User: The target is an archaeal Metanogen output domain-containing protein, possibly a single domain of it: MVNIGGVNLPKAISSKSGSKLGKLYKKRGLTIDIENALNQIYSVLKGKTTIKKLNANNYEVIVKYPKKFCPIGGSNNPSRALIFQENVCVPYTKGFLNELFPEYKFETKIHECIPMDDHRTCHYLLNVSPRKNHA

The starting minibinder, 87 residues long, is: QSLRESLEMIAAAIRMQTMVDIIENGGPEEALRNMDDMFEESSREVSRNSMRSQRREIRRLMRRHRRRSRAMIEAFIAAWEEDRRRN

Backbone model:
């Protein structure tokens, strides 16, 4: 279940964090659509988002922070930034989106992370597809 | 090295949860108490599943992460409160 000392514990905590925030926004009626949700999730971390809808199912998401430093203190080793994103940032994002939009399936592909790029950005593609048995 | 990476990721996840708790209006003091509890619980869980020889290192690293995390969360609270006053 939980892989203690490995990556499973940070995934579990991060996914729960995103879901908890999603439940709050859902209850208070704060979220209108997926683009609004993406902005909300990074605003918690003081990030500014730029979102480009590439087609019906794909968004390009760029998050910029006011400092070079990841606000949650992510890895400062570029070779490990992807593992950090996969085990912390992605579960957090998916947790939030899954709570607000259970009719969709979300998948991510990371292009950049702050430690990998001195431009102070996180850059990823978000794929959004309907869940077959939910709609 | 794998242990250090895992503890770094756990600490970051705890900080993220703490920021969410603050936004949920749990209050900064309650959120920080919950953060301390998460560090203690995570420290016990990691220690339980690690070699006895690593237990001292785990405690040392978790104490360091807890201290660093408190400083980061206090800075977050200050920045968040300042933004609210200006907006």
């Amino acid at each position: 279940m939980v892989n203690i000392g490995g990556v499973n514990l940070p995934k579990a905590i991060s996914s729960k964090s995103g879901s908890k925030l999603g439940k709050l926004y859902k209850k208070r009626g704060l979220t209108i659509d997926i683009e609004n949700a993406l902005n909300q999730i990074y605003s918690v971390l003081k990030g500014k988002t730029t979102i480009k809808k590439l087609n019906a199912n794909n968004y390009e998401v760029i998050v910029k922070y006011p400092k070079k430093f990841c606000p949650i203190g992510g890895s400062n080793n570029p070779s490990r930034a992807l593992i950090f994103q996969e085990n912390v940032c992605v579960p957090y994002t998916k947790g939030f989106l899954n709570e607000l939009f259970p009719e969709y399936k979300f998948e991510t592909k990371i292009h950049e992370c702050i430690p990998m790029d001195d431009h102070r950005t996180c850059h990823y593609l978000l794929n959004v597809s309907p869940r077959k048995n939910h709609a | 090295q794998s242990l250090r990476e895992s503890l770094e990721m756990i600490a970051a996840a705890i900080r993220m949860q703490t920021m969410v708790d603050i936004i949920e209006n749990g209050g900064p003091e309650e959120a920080l108490r919950n953060m301390d509890d998460m560090f203690e619980e995570s420290s016990r869980e990691v220690s339980r599943n690690s070699m006895r020889s690593q237990r001292r290192e785990i405690r040392r690293l978790m104490r360091r992460h807890r201290r660093r995390s408190r400083a980061m969360i206090e800075a977050f609270i200050a920045a968040w409160e300042e933004d609210r006053r200006r907006n």

Where do they meet?

Advisor: The binder's first helix lies along a largely nonpolar surface that includes target P10, I13, L21, F84, V88 and Y92, and forms salt bridges with target K20. Its second helix touches target I4, and its third reaches target K46. Every structure and outcome here comes from a computer model, plausible but untested by experiment.

User: What do N49→Q and A75→L do to the binder? N49 touches target I4, while A75 has no lasting contact.

Advisor: Predicted affinity increases. Q49 stays against target I4, and L75 reaches target K68. Leucine's longer side chain may add nonpolar contact, though neither replacement is tested alone. This design becomes the template, the sequence on which further replacements are made.

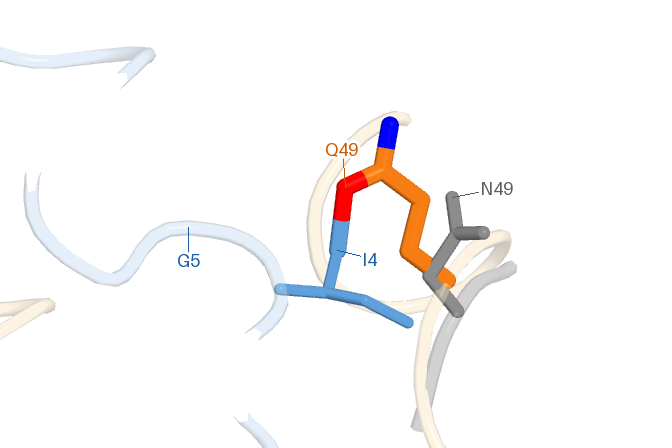
N49→Q near target I4 and G5, with the old side chain gray, the new one orange and target residues blue. Each close-up shows one of several predicted models, with close polar atoms joined by dashes; the description keeps to bonds found in a majority of the models.

User: On that template, what about I10→W and Q54→V? I10 rests on target L9 and P10, and Q54 on target V2.

Advisor: Predicted affinity decreases sharply. W10 keeps the same neighbors, V54 loses its contact, and binder Q17 loses a hydrogen bond to the backbone of target S17. Tryptophan may be too bulky here, but the valine could also contribute.

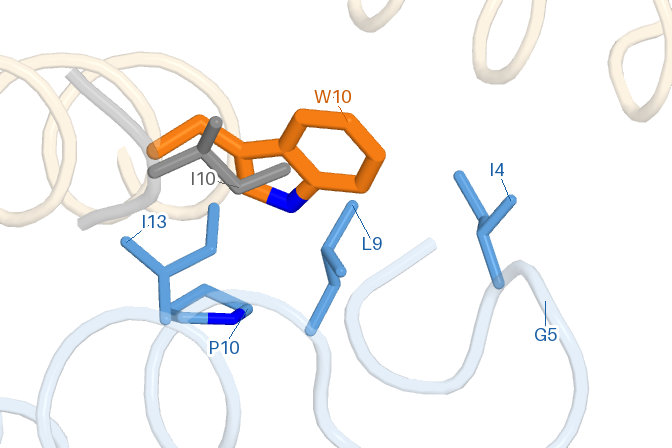
I10→W beside target L9, P10 and I13.

User: And S2→N with S50→Y? Both are in binder loops, S2 touching target M1 and S50 grazing target V2 and I4.

Advisor: Predicted affinity is essentially unchanged, so the template stays. Neither new residue holds a contact, and binder Q49 leaves target I4. These peripheral contacts seem to matter little.

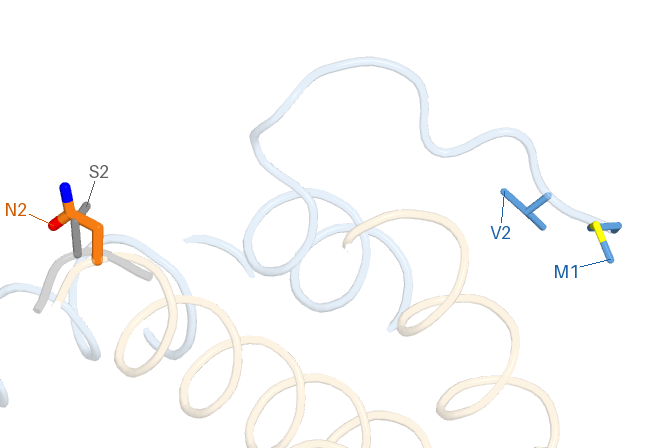
S2→N near target M1 and V2.

User: What happens with S6→L and E45→I? S6, in the first helix, brushes target G5 and G6; E45, in the second, brushes target L9.

Advisor: This design increases predicted affinity and becomes the template. L6 settles against target G6 and P10, I45 against target L9, and binder A12 regains contact with target F84. Both replacements put a hydrophobic side chain where a polar one faced nonpolar surface, which probably buries it better. Their shares cannot be separated.

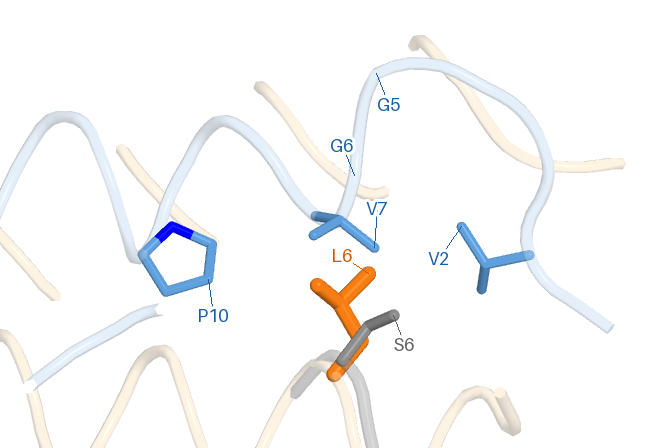
S6→L beside target G5, G6, V7 and P10.

User: How about M9→I and A13→V? M9 lies among target P10, I83, F84, N87 and V88, and A13 against target P10 and I13.

Advisor: There is a large decrease in predicted affinity. The model cannot place the binder reliably, so there are no new contacts to interpret. Both new side chains branch next to the backbone, which may crowd a closely fitting helix face.

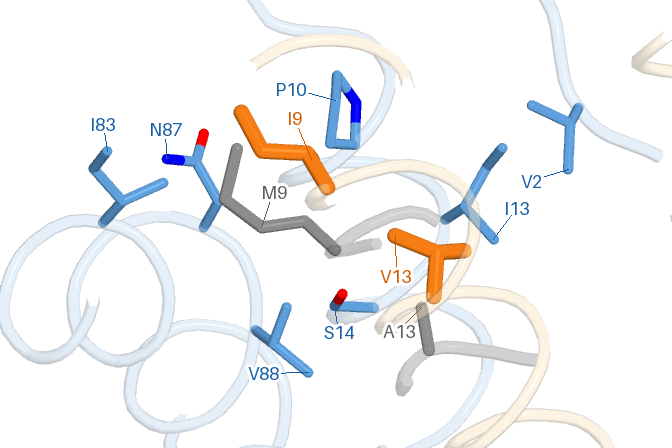
M9→I and A13→V among target P10, I13, I83, N87 and V88.

User: What of M16→F and V20→A? M16 touches target L45, V88 and Y92, and V20 touches target L21.

Advisor: Predicted affinity decreases greatly. F16 keeps those partners and adds target P71 and C89, A20 still meets target L21, and binder F76 loses target K46. The rigid ring may fit less well than flexible methionine, or alanine may leave a gap, despite the added neighbors.

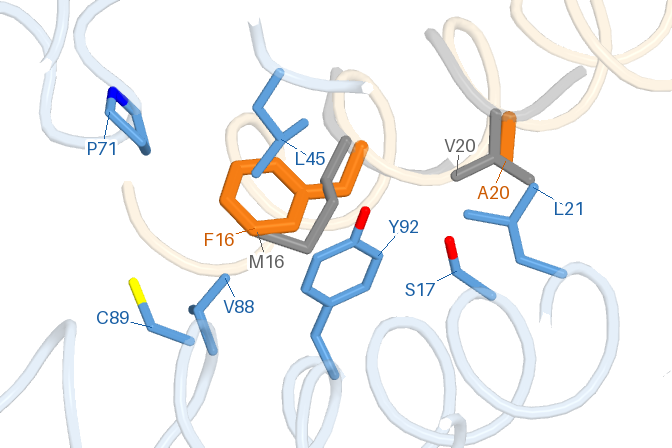
M16→F and V20→A near target L21, L45, P71, V88, C89 and Y92.

User: Suppose we take I10→Q and F76→G? I10 contacts target L9 and P10, while F76, in the third helix, lies against target K46 and F69.

Advisor: Predicted affinity decreases. Q10 retains only target P10, G76 touches nothing steadily, and the binder shifts, breaking the salt bridge from its D83 to target K46. Both replacements remove hydrophobic surface, and glycine may also loosen the helix.

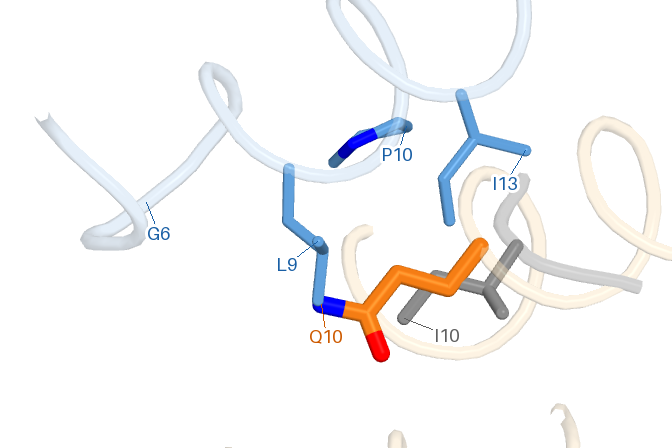
I10→Q beside target L9, P10 and I13.

User: What do M9→Y and V46→F do? M9 spans the patch from target P10 to V88, and V46 only skims target L9.

Advisor: They bring a steep decrease in predicted affinity. Y9 and binder M16 both lose target V88, while F46 meets target G6 and binder I45 comes off target L9. Either ring could be displacing a neighbor from its nonpolar partner.

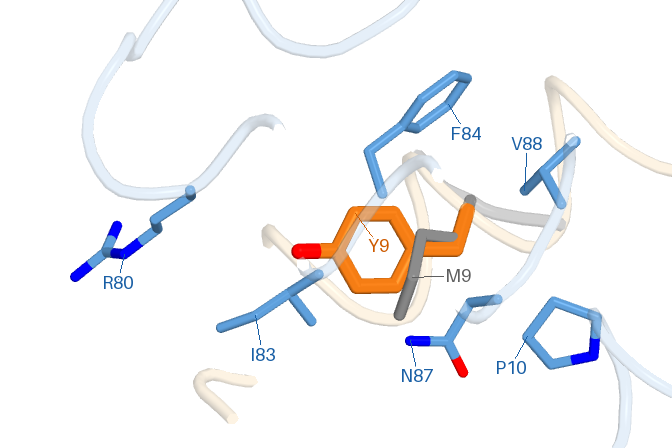
M9→Y among target P10, I83, F84, N87 and V88.

User: And E24→I with S50→F? E24 forms a salt bridge with target K20, and S50 has no stable partner.

Advisor: Predicted affinity holds about level, and the template is kept. I24 lies against target K20, L21 and L24, binder V20 gains target Y92, and F50 stays out of contact. Nonpolar packing may make up for the lost salt bridge.

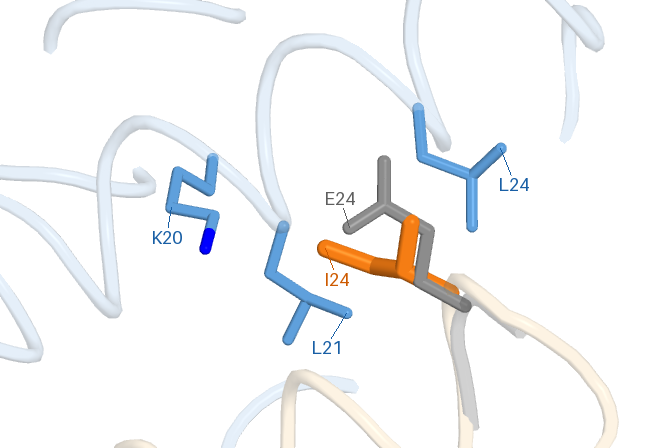
E24→I beside target K20, L21 and L24.

User: What about A12→I with E24→N? A12 touches target F84, and E24 pairs with target K20.

Advisor: Here predicted affinity decreases substantially. I12 reaches target I72 as well as F84, while N24 touches only target L24. Isoleucine may overfill a small space, and asparagine offers neither glutamate's charge nor much nonpolar surface to compensate.

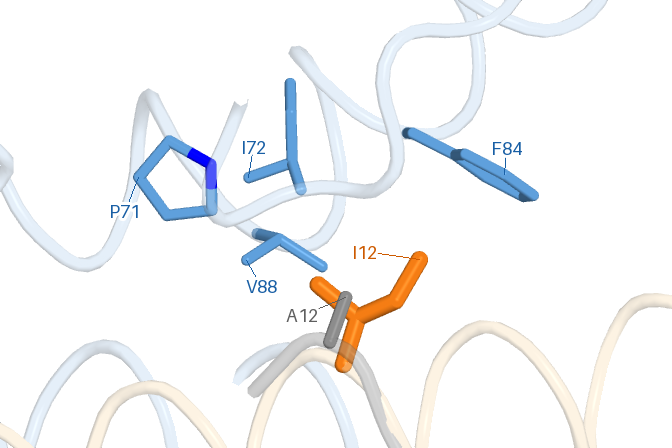
A12→I near target P71, I72, F84 and V88.

User: What if it is A12→S with D83→L? A12 sits against target F84, and D83 makes the salt bridge to target K46.

Advisor: The decrease in predicted affinity is large. S12 touches target I72 and F84, and L83 merely grazes target K46. A hydroxyl among hydrophobic neighbors may be costly, as may the lost charge pair. Since both larger and more polar residues at binder position 12 accompany losses, alanine may suit it for being small and nonpolar.

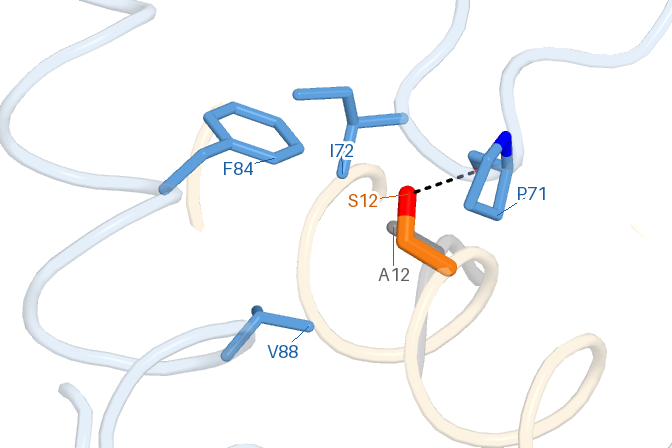
A12→S near target P71, I72, F84 and V88.

User: How do Q1→S and I10→F fare? Q1 touches target V7, and I10 sits on target L9 and P10.

Advisor: Predicted affinity decreases markedly. S1 loses its contact, and F10 adds target I13, but binder L6 comes away from target P10. Together with the tryptophan design, this suggests that a ring at binder position 10 disturbs the fit, though neither ring is tested alone.

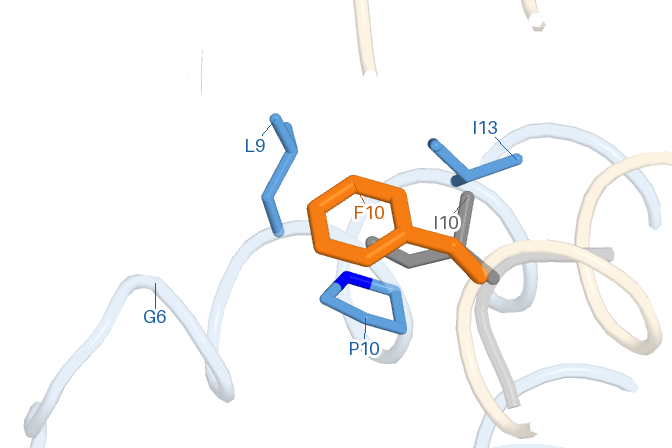
I10→F beside target G6, L9, P10 and I13.

User: And Q1→R with V20→L? Q1 contacts target V7, and V20 contacts target L21.

Advisor: The model gives a major decrease in affinity. R1 has no steady partner, L20 trades target L21 for V44 and Y92, and binder E24 loses its salt bridge to target K20. The larger leucine may reposition this end of the helix.

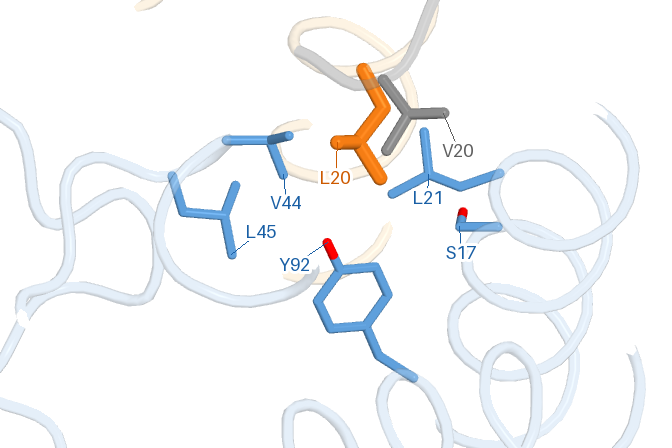
V20→L among target L21, V44, L45 and Y92.

User: What follows from A13→I and D83→N? A13 nestles against target P10 and I13, and D83 pairs with target K46.

Advisor: Predicted affinity decreases heavily, and no dependable binding arrangement emerges. Valine at binder position 13 accompanies the same result, so lack of room there is a likely cause. Removing the charge from binder D83 may add to it.

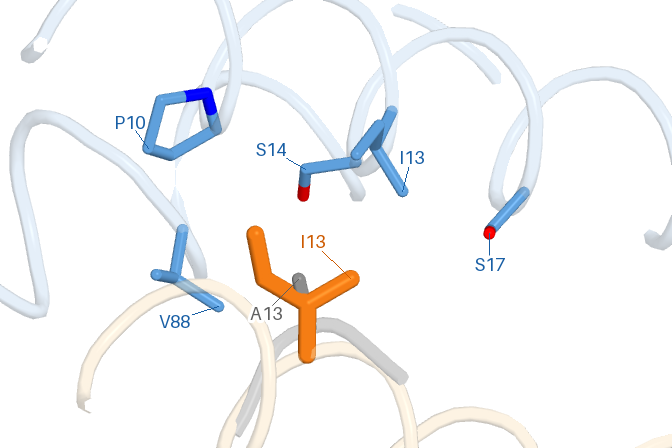
A13→I among target P10, I13, S14 and V88.

User: What about E5→L and L6→F? E5 lightly touches target R80 and F84, and L6 covers target G6 and P10.

Advisor: Predicted affinity stays much the same, as does the template. L5 meets target R80, I83 and F84, and F6 keeps leucine's partners, but binder I45 loses target L9. The gains and losses may cancel.

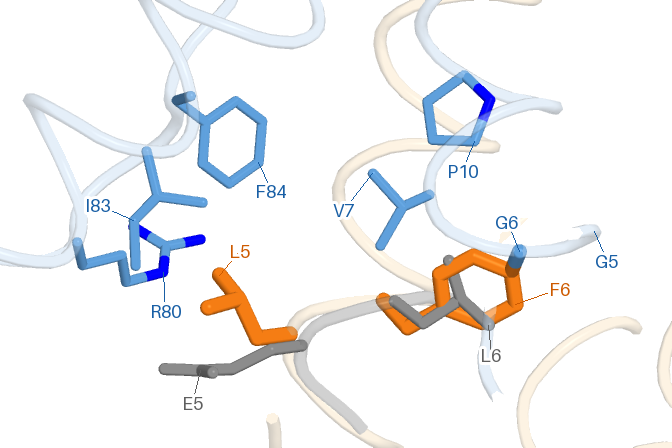
L6→F and E5→L near target G6, P10, R80, I83 and F84.

User: And L6→F with V20→I? L6 touches target G6 and P10, and V20 touches target L21.

Advisor: Predicted affinity decreases steeply. F6 adds target V7, while I20 moves from target L21 to V44 and Y92. Binder A13 loses target P10, and binder E24 switches its salt bridge from target K20 to R28. Since F6 is tolerated alongside L5, and leucine at binder position 20 accompanies a similar shift, I20 is the likelier cause.

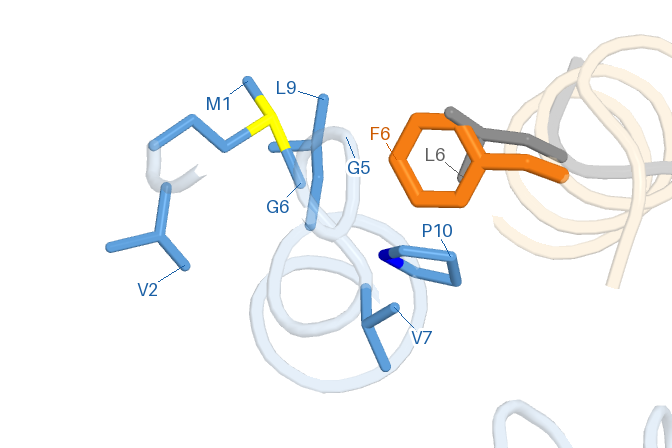
L6→F near target G6, V7, L9 and P10.

User: Which design comes out best overall?

Advisor: The template carrying S6→L, E45→I, N49→Q and A75→L, whose predicted affinity is far above the start's. In its confidently modelled complex, binder L75 lies against target F69 rather than K68.

Its sequence is: QSLRELLEMIAAAIRMQTMVDIIENGGPEEALRNMDDMFEESSRIVSRQSMRSQRREIRRLMRRHRRRSRAMIELFIAAWEEDRRRN

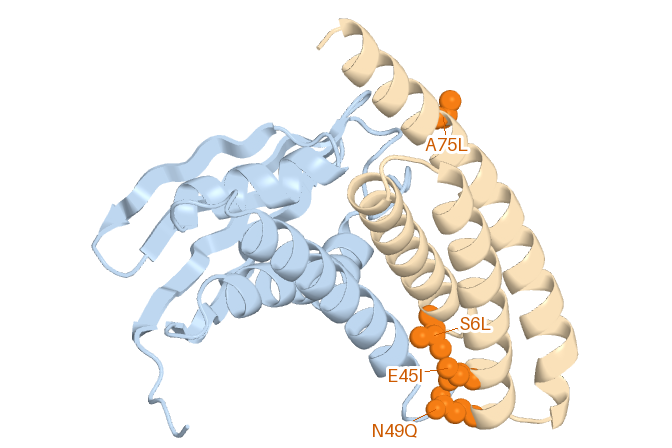
The whole final complex, with the target pale blue, the binder pale orange and side chains that differ from the start as orange spheres.

User: So what does this target want from a binder?

Advisor: The predictions favor a closely fitting nonpolar face on the first helix, though paired replacements make each position's role an inference. That face has flexible methionines at binder positions 9 and 16, reaching target V88 and its neighbors, and small alanines at 12 and 13, against target F84, P10 and I13. Binder I10 suits target L9 and P10, and compact V20 suits target L21.

Around this core, they favor hydrophobic side chains at binder positions 6 and 45, covering target G6, P10 and L9, and at 75 and 76, against target F69. Binder D83 is best kept acidic for target K46, while position 24 appears to accept glutamate or isoleucine beside target K20.

They disfavor rings at binder positions 9, 10 and 16, branched side chains at 9, 12 and 13, polar ones at 10 and 12, and either enlarging or shrinking V20. Extra contacts in that core do not by themselves raise predicted affinity.